Side-chain substitutions in a minibinder against an FHA domain-containing protein

The target was an FHA domain-containing protein from Chloroflexota, possibly one domain of a larger chain. Its site combined strands and loops, with aromatic and aliphatic side chains lying among charged ones.

Target sequence: MSKASEYPAVVILDGDMAGQHFILDNEMTTVGRDDICDIVIPNRRISRQHIALKRLPDDSYLVQDLESKNGTWHNGNRLEGSRELNDGDEIHLGLSVRLRYIGSGITAPVTQDLPDVIPSAAFRGRLKIDTEARRVFVNNDELDPPLSLPQYRLLEMLYTNSHRVCTREEVVEVVWPEAMGEGVSEQAIDALVRRLRDRLAEADNDWQYIITVRGHGFRLDNPQD

Starting binder, 63 residues: SNYKFPPINWAGKSAQVLQNFLAFAKEKLAEAIAEGDSEEAREVKYEHRMLIRLIKEELAKLQ

A model of the two together, with the target as the first chain:
Amino acid sequence: MSKASEYPAVVILDGDMAGQHFILDNEMTTVGRDDICDIVIPNRRISRQHIALKRLPDDSYLVQDLESKNGTWHNGNRLEGSRELNDGDEIHLGLSVRLRYIGSGITAPVTQDLPDVIPSAAFRGRLKIDTEARRVFVNNDELDPPLSLPQYRLLEMLYTNSHRVCTREEVVEVVWPEAMGEGVSEQAIDALVRRLRDRLAEADNDWQYIITVRGHGFRLDNPQD
Amino acid sequence: SNYKFPPINWAGKSAQVLQNFLAFAKEKLAEAIAEGDSEEAREVKYEHRMLIRLIKEELAKLQ
């Protein structure tokens, strides 16, 4: 009977690839946005070749920053070249993606290393948002893929203000704060709302969450259980 | 096509770690402001303003 992998691994902790793990069984493993990397993370804030994971003679690994544009952090400290990895170490690729290093002989389920939402007593309703982790649940199923940032900001605003109508000006302020005073068309607002409605309908086609109040704005209709 | 800004969960980080990332995020924001108003620069500014806000919220919880 073969045992679980004796090789170290890295686990992606954020984004669309969260929970995916990759066995490190080569002398060198590259991580980056480019298809030529051994681990490909299609995120435009990650360099084409961002880091290398290099095996040492004692079968541990070191991490090396490959002159990335947005930097690499090892356990919260800027990586200035190479650093030996220990089990449980966290590697930030810029500000966008975290990796967790799992030393050899560790085969525990990856889900234990992921941030989890712990619902509070105030965390109720058919639609639920963990605003600290930015996780959205519809009928207790987490939305996948995650909402875009504009979609999330809009939904969060409506969620926290569910007892009133939010005006179009408030939508602009919350969703596009850097565009205040300029240039967000009514058509852009309407398109965002339509896309968010479509995403919610994909998860729950039995309920209309976002109500247009003609001439006034939008509100959330979120049944409380 | 569809741009997604993946959120990092900053909960549980030490104050020193949060301060390190806050300083970096502010640097990236300043660089994007200096680059002007291209679509990419506007996206980077938005992203880093959001990151700064999130990190500051976590720092406030540690007081």

The binder had an N-terminal loop followed by two helices. At the start, its Ile8, Trp10, Phe21, Phe24 and Leu51 gathered around target Leu95, while its Lys13, Glu43 and Glu47 formed salt bridges with target Glu90, Arg44 and Arg45, respectively.

Every structure and effect on binding reported here came from computation, not experiment. Each design was made from, and compared with, the best one so far, called the baseline. All substitutions were in the binder.

Design 1. Compared with the baseline, the binder carrying Phe24 to Leu and Met50 to Glu showed a loss of predicted affinity. Phe24, in helix 1, had rested against target Asn70, Trp73 and Leu95, whereas Met50, in helix 2, had no stable contact. The variant could not be placed reliably. Leucine may have covered that patch less well than a ring, but neither substitution was tested alone.

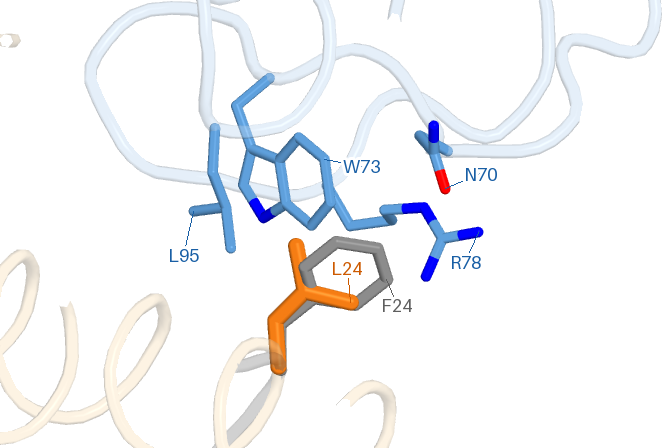
Phe24 to Leu, with the old side chain in gray, the new one in orange and target Asn70, Trp73, Arg78 and Leu95 in blue. These views use one predicted model apiece and draw its polar contacts as dashes; the description keeps to bonds found in a majority of the models.

Design 2. As modelled, Glu47 to Asp with Met50 to Tyr was a loss for binding. Glu47, in helix 2, had paired with target Arg45. Aspartate kept the charge on a shorter side chain and may have fallen short of the arginine, although the pose was uncertain and the tyrosine could also have contributed.

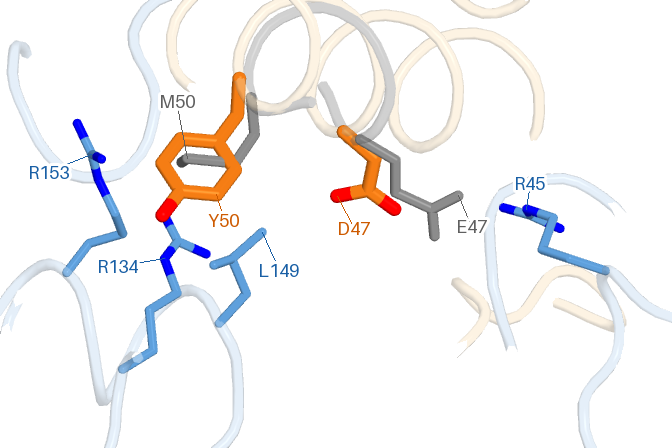
Glu47 to Asp and Met50 to Tyr, with target Arg45, Arg134, Leu149 and Arg153.

Design 3. Per the model, Asn9 to Glu with Leu54 to Asp probably impaired recognition of the target. Asn9, in the loop, had only grazed target Asp14 and Arg98, and Leu54 had no lasting contact. The variant gave no dependable pose, so contacts explained little. Replacing a leucine with aspartate, a poor helix former, may have destabilized helix 2.

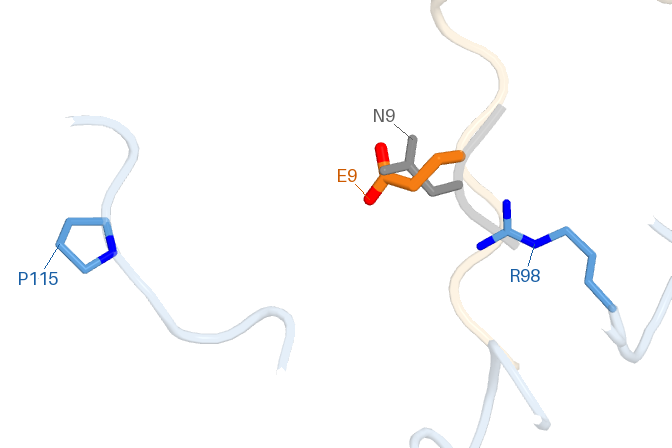
Asn9 to Glu, with target Arg98 and Pro115.

Design 4. The computed affinity of the Phe21 to Ile variant, set against the baseline, came out behind. From helix 1, Phe21 had lain against target Trp73, Gly76, His92 and Leu95. Isoleucine was still hydrophobic, yet left the binder's placement in doubt, suggesting that this partly aromatic surface suited a flat ring better than a short, branched side chain.

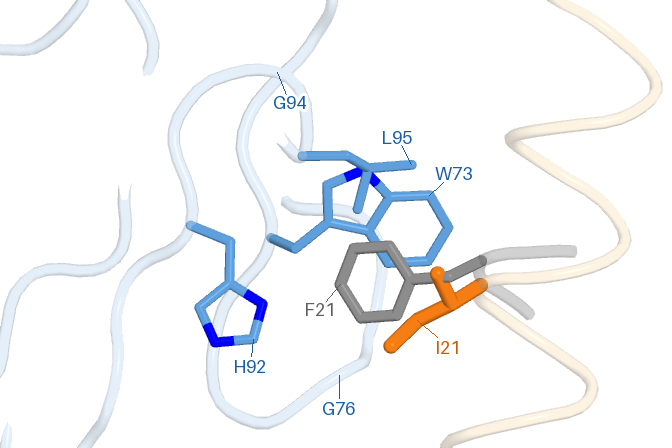
Phe21 to Ile, with target Trp73, Gly76, His92 and Leu95.

Design 5. Predicted affinity for the Ile8 to Arg variant went down. Ile8, in the loop, had nestled against target Asp14, His92 and the stretch from Leu95 to Arg98. No trustworthy pose emerged, but a long, positive side chain was plausibly a poor match for close packing beside the target's own arginine.

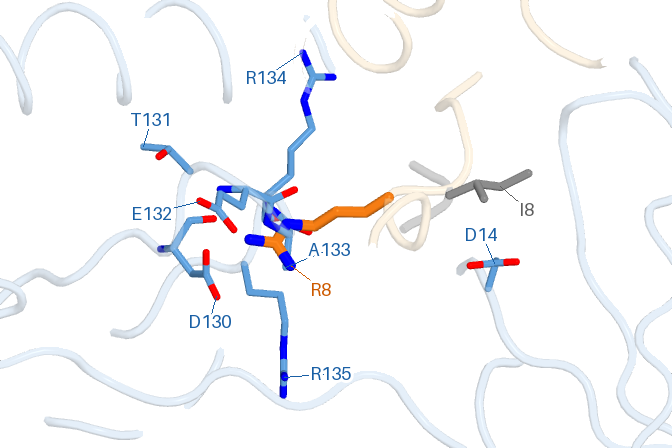
Ile8 to Arg, with target Asp14 and Asp130 through Arg135.

Design 6. Upon substitution of His48 to Ala, the complex was predicted to form less readily. His48, in helix 2, had only brushed target Leu95, and the variant had no well-defined pose. The contacts did not account for the loss.

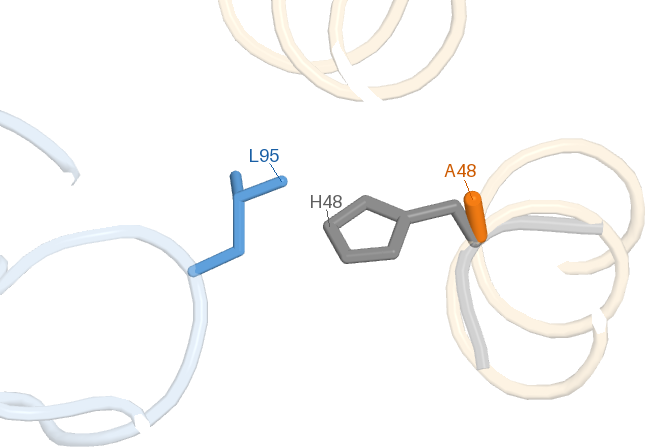
His48 to Ala, with target Leu95.

Design 7. Relative to the baseline, the binder carrying Phe21 to Leu lost predicted affinity. Its pose was too uncertain to show any replacement for the ring's contacts with target Trp73, Gly76, His92 and Leu95. Since leucine generally fits helices well, the missing ring seemed a likelier explanation for both this loss and that of design 4 than isoleucine's branching.

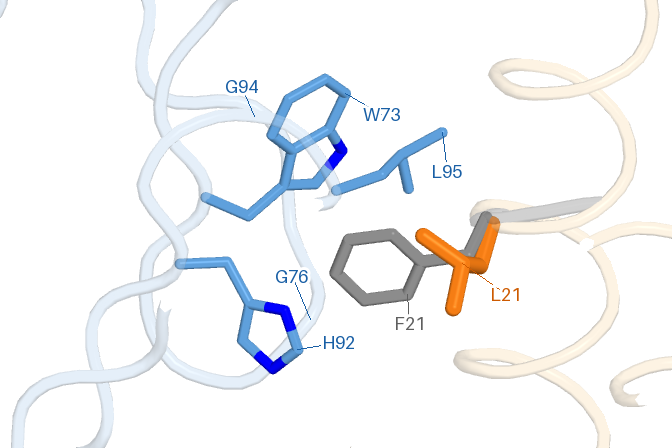
Phe21 to Leu, with target Trp73, Gly76, His92 and Leu95.

Design 8. In the prediction, Lys13 to Tyr with Leu51 to Asn was a large gain for binding. Lys13, in the loop, had paired with target Glu90 but sat near the like charge of target Arg98. Tyr13 hydrogen-bonded to target Glu90, His92 and Arg98 and packed against the first two. In helix 2, Asn51 kept little of the leucine's contact with target Leu95. The pose shifted: binder Lys28 gained a hydrogen bond to the backbone of target Lys69, binder Val44 met target Arg45, and binder Ile8 left target Asp14. A neutral ring able to donate and accept hydrogen bonds plausibly suited the mixed charges, though its effect was not isolated. Both substitutions entered the baseline.

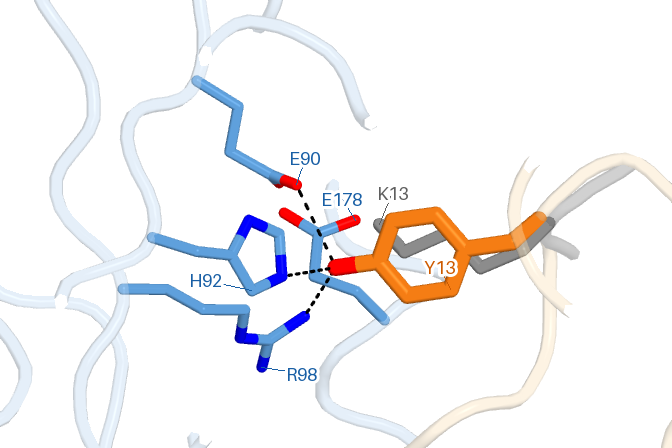
Lys13 to Tyr, with target Glu90, His92, Arg98 and Glu178.

Design 9. According to the model, Lys4 to Tyr with Phe21 to Ser probably impaired recognition severely. The backbone of Lys4, in the loop, had hydrogen-bonded to target Asp16, and the variant could not be positioned with confidence. Small, polar serine presumably left target Trp73 and Leu95 poorly covered, while the tyrosine's share remained unknown.

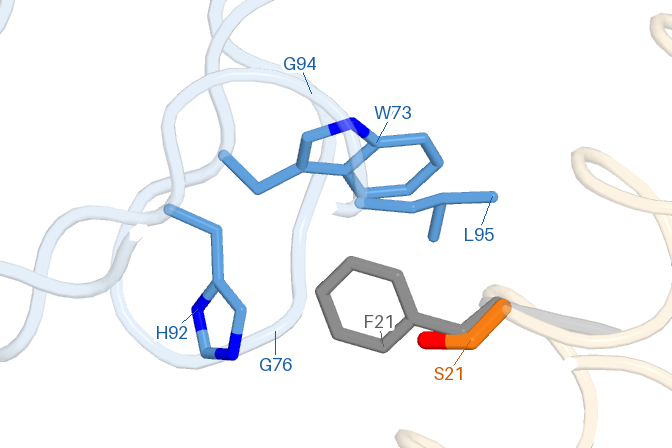
Phe21 to Ser, with target Trp73, Gly76, His92 and Leu95.

Design 10. With Tyr13 to Leu and Lys28 to Glu, computed affinity came out far behind the baseline. Leucine could not reproduce the tyrosine's hydrogen bonds to target Glu90, His92 and Arg98. Nor could glutamate, in helix 1, replace lysine as a donor to target Asn70 and the Lys69 backbone. Either loss may have mattered, and no reliable pose was found.

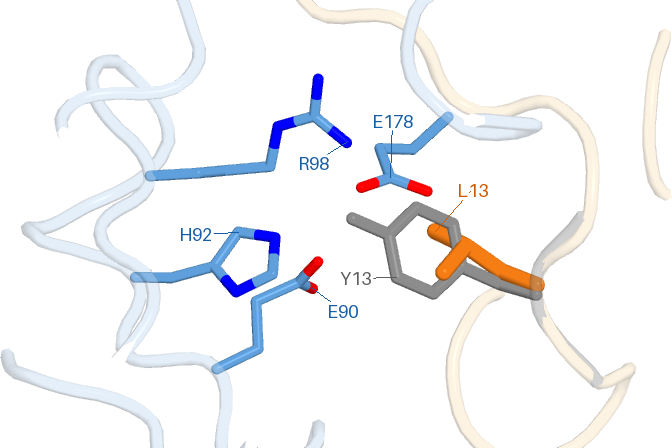
Tyr13 to Leu, with target Glu90, His92, Arg98 and Glu178.

Design 11. Predicted affinity for the variant with Lys4 to Ser and Phe5 to Asn went down. Phe5, in the loop, had packed against target Asp14, Met17, Ile41, Asn43 and Val97, whereas Asn5 only hydrogen-bonded to target Asn43. The pose moved, and Ser4 lost the backbone bonds to target Asp16. A polar contact apparently did not make up for these combined losses.

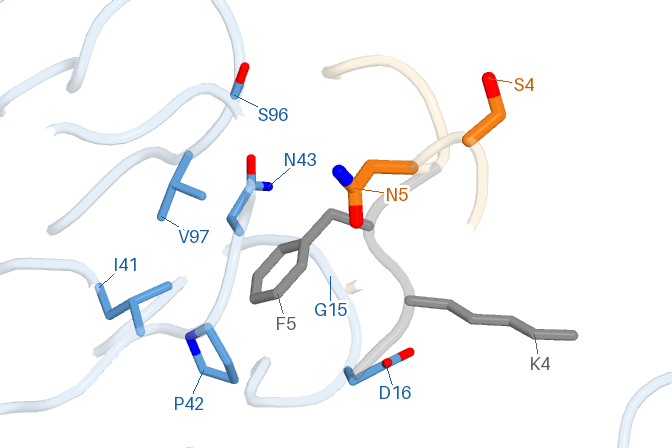
Lys4 to Ser and Phe5 to Asn, with target Asp16, Ile41, Asn43 and Val97.

Design 12. Upon Ala11 to Gly and Phe21 to Leu, the complex was expected to form far less readily. Ala11, in the loop, had made no persistent contact, while Phe21 had still covered the patch around target Trp73. The new pose was uncertain. The result agreed with design 7, and glycine may also have loosened the loop.

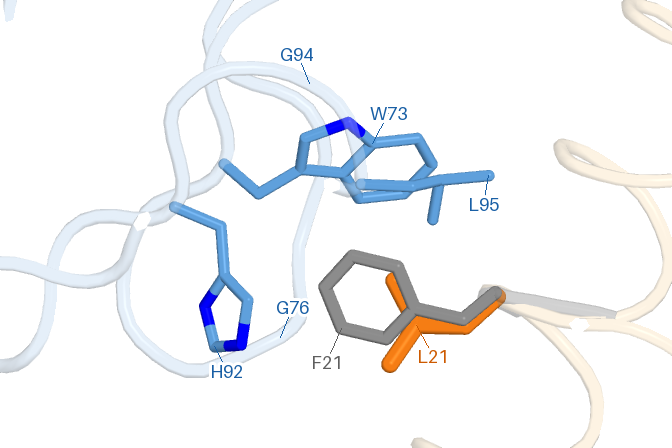
Phe21 to Leu, with target Trp73, Gly76, His92 and Leu95.

Design 13. Compared with the baseline, the binder carrying Lys4 to Arg and Lys56 to Glu showed a gain in predicted affinity. Arg4 kept the backbone hydrogen bonds to target Asp16 and added a salt bridge to it, perhaps through arginine's longer reach. Position 56, in helix 2, had no stable target contact before or after. The salt bridge offered a possible explanation, but the two effects were not separated. Both substitutions were carried forward.

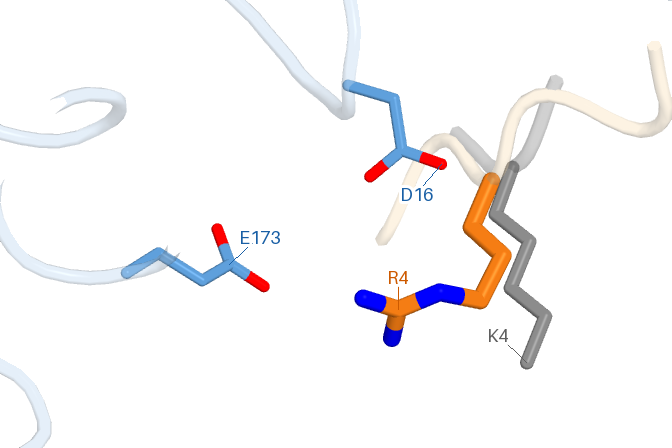
Lys4 to Arg, with target Asp16 and Glu173.

Design 14. As modelled, Phe5 to Trp was a gain for binding. Trp5 retained the packing against target Asp14, Gly15, Met17, Ile41, Asn43 and Val97, and also reached target Pro42, hydrogen-bonding to its backbone. Binder Tyr13 also renewed its packing against target Glu90. The indole probably helped by supplying both a broader surface and an NH donor. This design became the baseline.

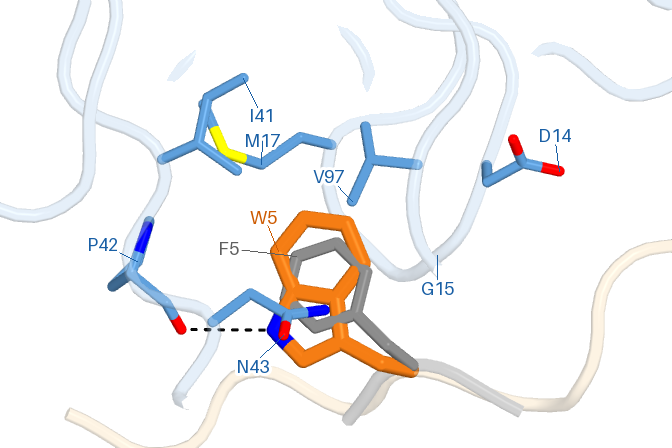
Phe5 to Trp, with target Met17, Ile41, Pro42, Asn43 and Val97.

Design 15. Per the model, Phe21 to Met with Lys28 to Asn probably weakened recognition. Met21 still touched target Trp73, His92 and Leu95 but not Gly76, and the shorter Asn28 lost the hydrogen bond to the backbone of target Lys69. Flexible methionine seemed a partial stand-in for the ring, although either substitution could have caused the decline.

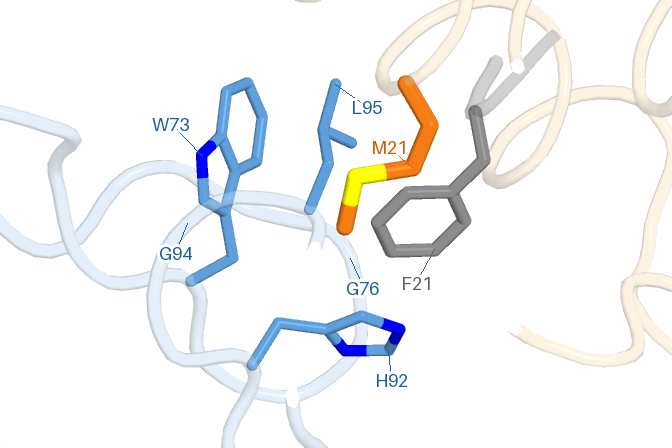
Phe21 to Met, with target Trp73, Gly76, His92 and Leu95.

Design 16. The computed affinity of the variant with Arg4 to Lys and Phe21 to Ile came out far behind the baseline. Lys4 made the same backbone bonds to target Asp16 as Arg4, whose salt bridge was already absent in this baseline. Of the ring's partners, Ile21 kept only target Trp73. Binder Trp10 lost target Leu95 and binder Asn20 lost its bond to target Gly76, although binder Phe24 gained contact with target Arg78. This suggested that a poor fit at position 21 had disturbed its neighbours.

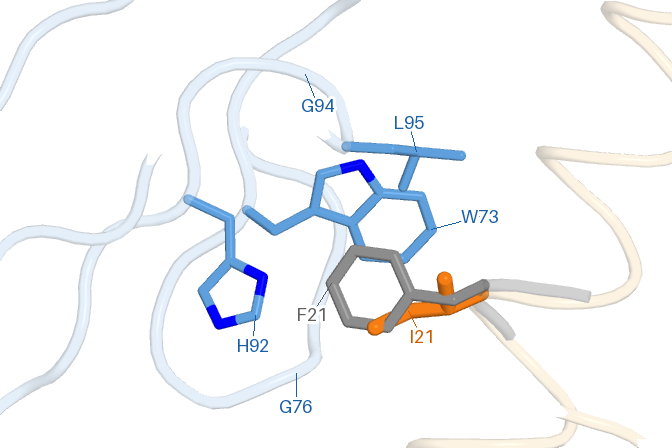
Phe21 to Ile, with target Trp73, Gly76, His92 and Leu95.

Design 17. Predicted affinity for the variant with Tyr13 to His and Phe21 to Asn went down sharply. No credible pose was obtained. Histidine may have been too short to bridge target Glu90, His92 and Arg98, and asparagine too small and polar for target Trp73 and Leu95, but their effects could not be told apart.

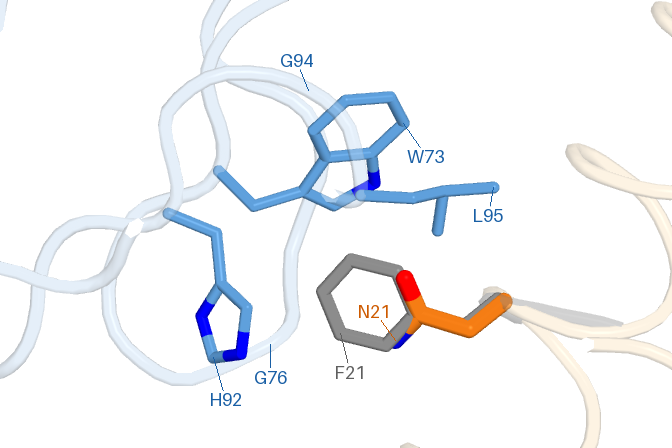
Phe21 to Asn, with target Trp73, Gly76, His92 and Leu95.

The best overall was design 14, which was predicted to bind far better than the starting binder. It carried Lys4 to Arg, Phe5 to Trp, Lys13 to Tyr, Leu51 to Asn and Lys56 to Glu, and its interface was modelled with confidence.

Final sequence: SNYRWPPINWAGYSAQVLQNFLAFAKEKLAEAIAEGDSEEAREVKYEHRMNIRLIEEELAKLQ

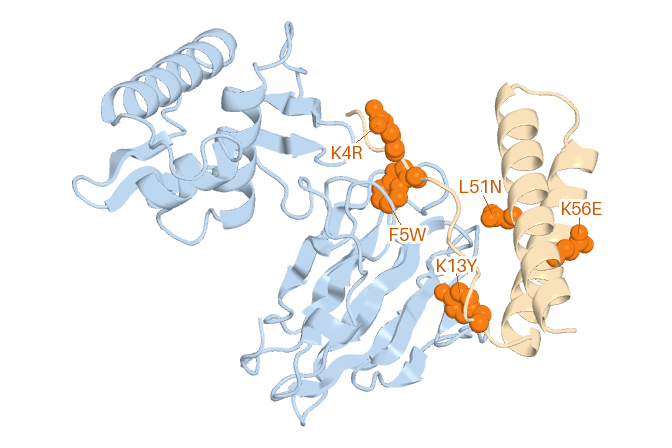
The final complex, with the target in pale blue, the binder in pale orange and side chains that differ from the start as orange spheres.

The predictions favored an interface built on aromatic side chains. At binder position 5 they preferred tryptophan, which covered target Met17, Ile41 and Val97 while bonding to the target's Pro42 backbone. At position 13, the better designs had tyrosine among target Glu90, His92 and Arg98. At position 21 they consistently favored phenylalanine against target Trp73, Gly76, His92 and Leu95, with binder Ile8, Trp10 and Phe24 completing the hydrophobic cluster.

Around these, the favored design kept polar contacts: the backbone of binder residue 4 with target Asp16, donors at binder Asn20 and Lys28 with the backbones of target Gly76 and Lys69, and glutamates at binder positions 43 and 47 facing target Arg44 and Arg45. The predictions argued most directly against replacing Phe21, putting arginine at position 8 or trimming His48 to alanine. On the weaker evidence of paired substitutions, they also disfavored smaller side chains at binder positions 5, 24, 28 and 47, leucine or histidine in place of Tyr13, and aspartate in place of Leu54.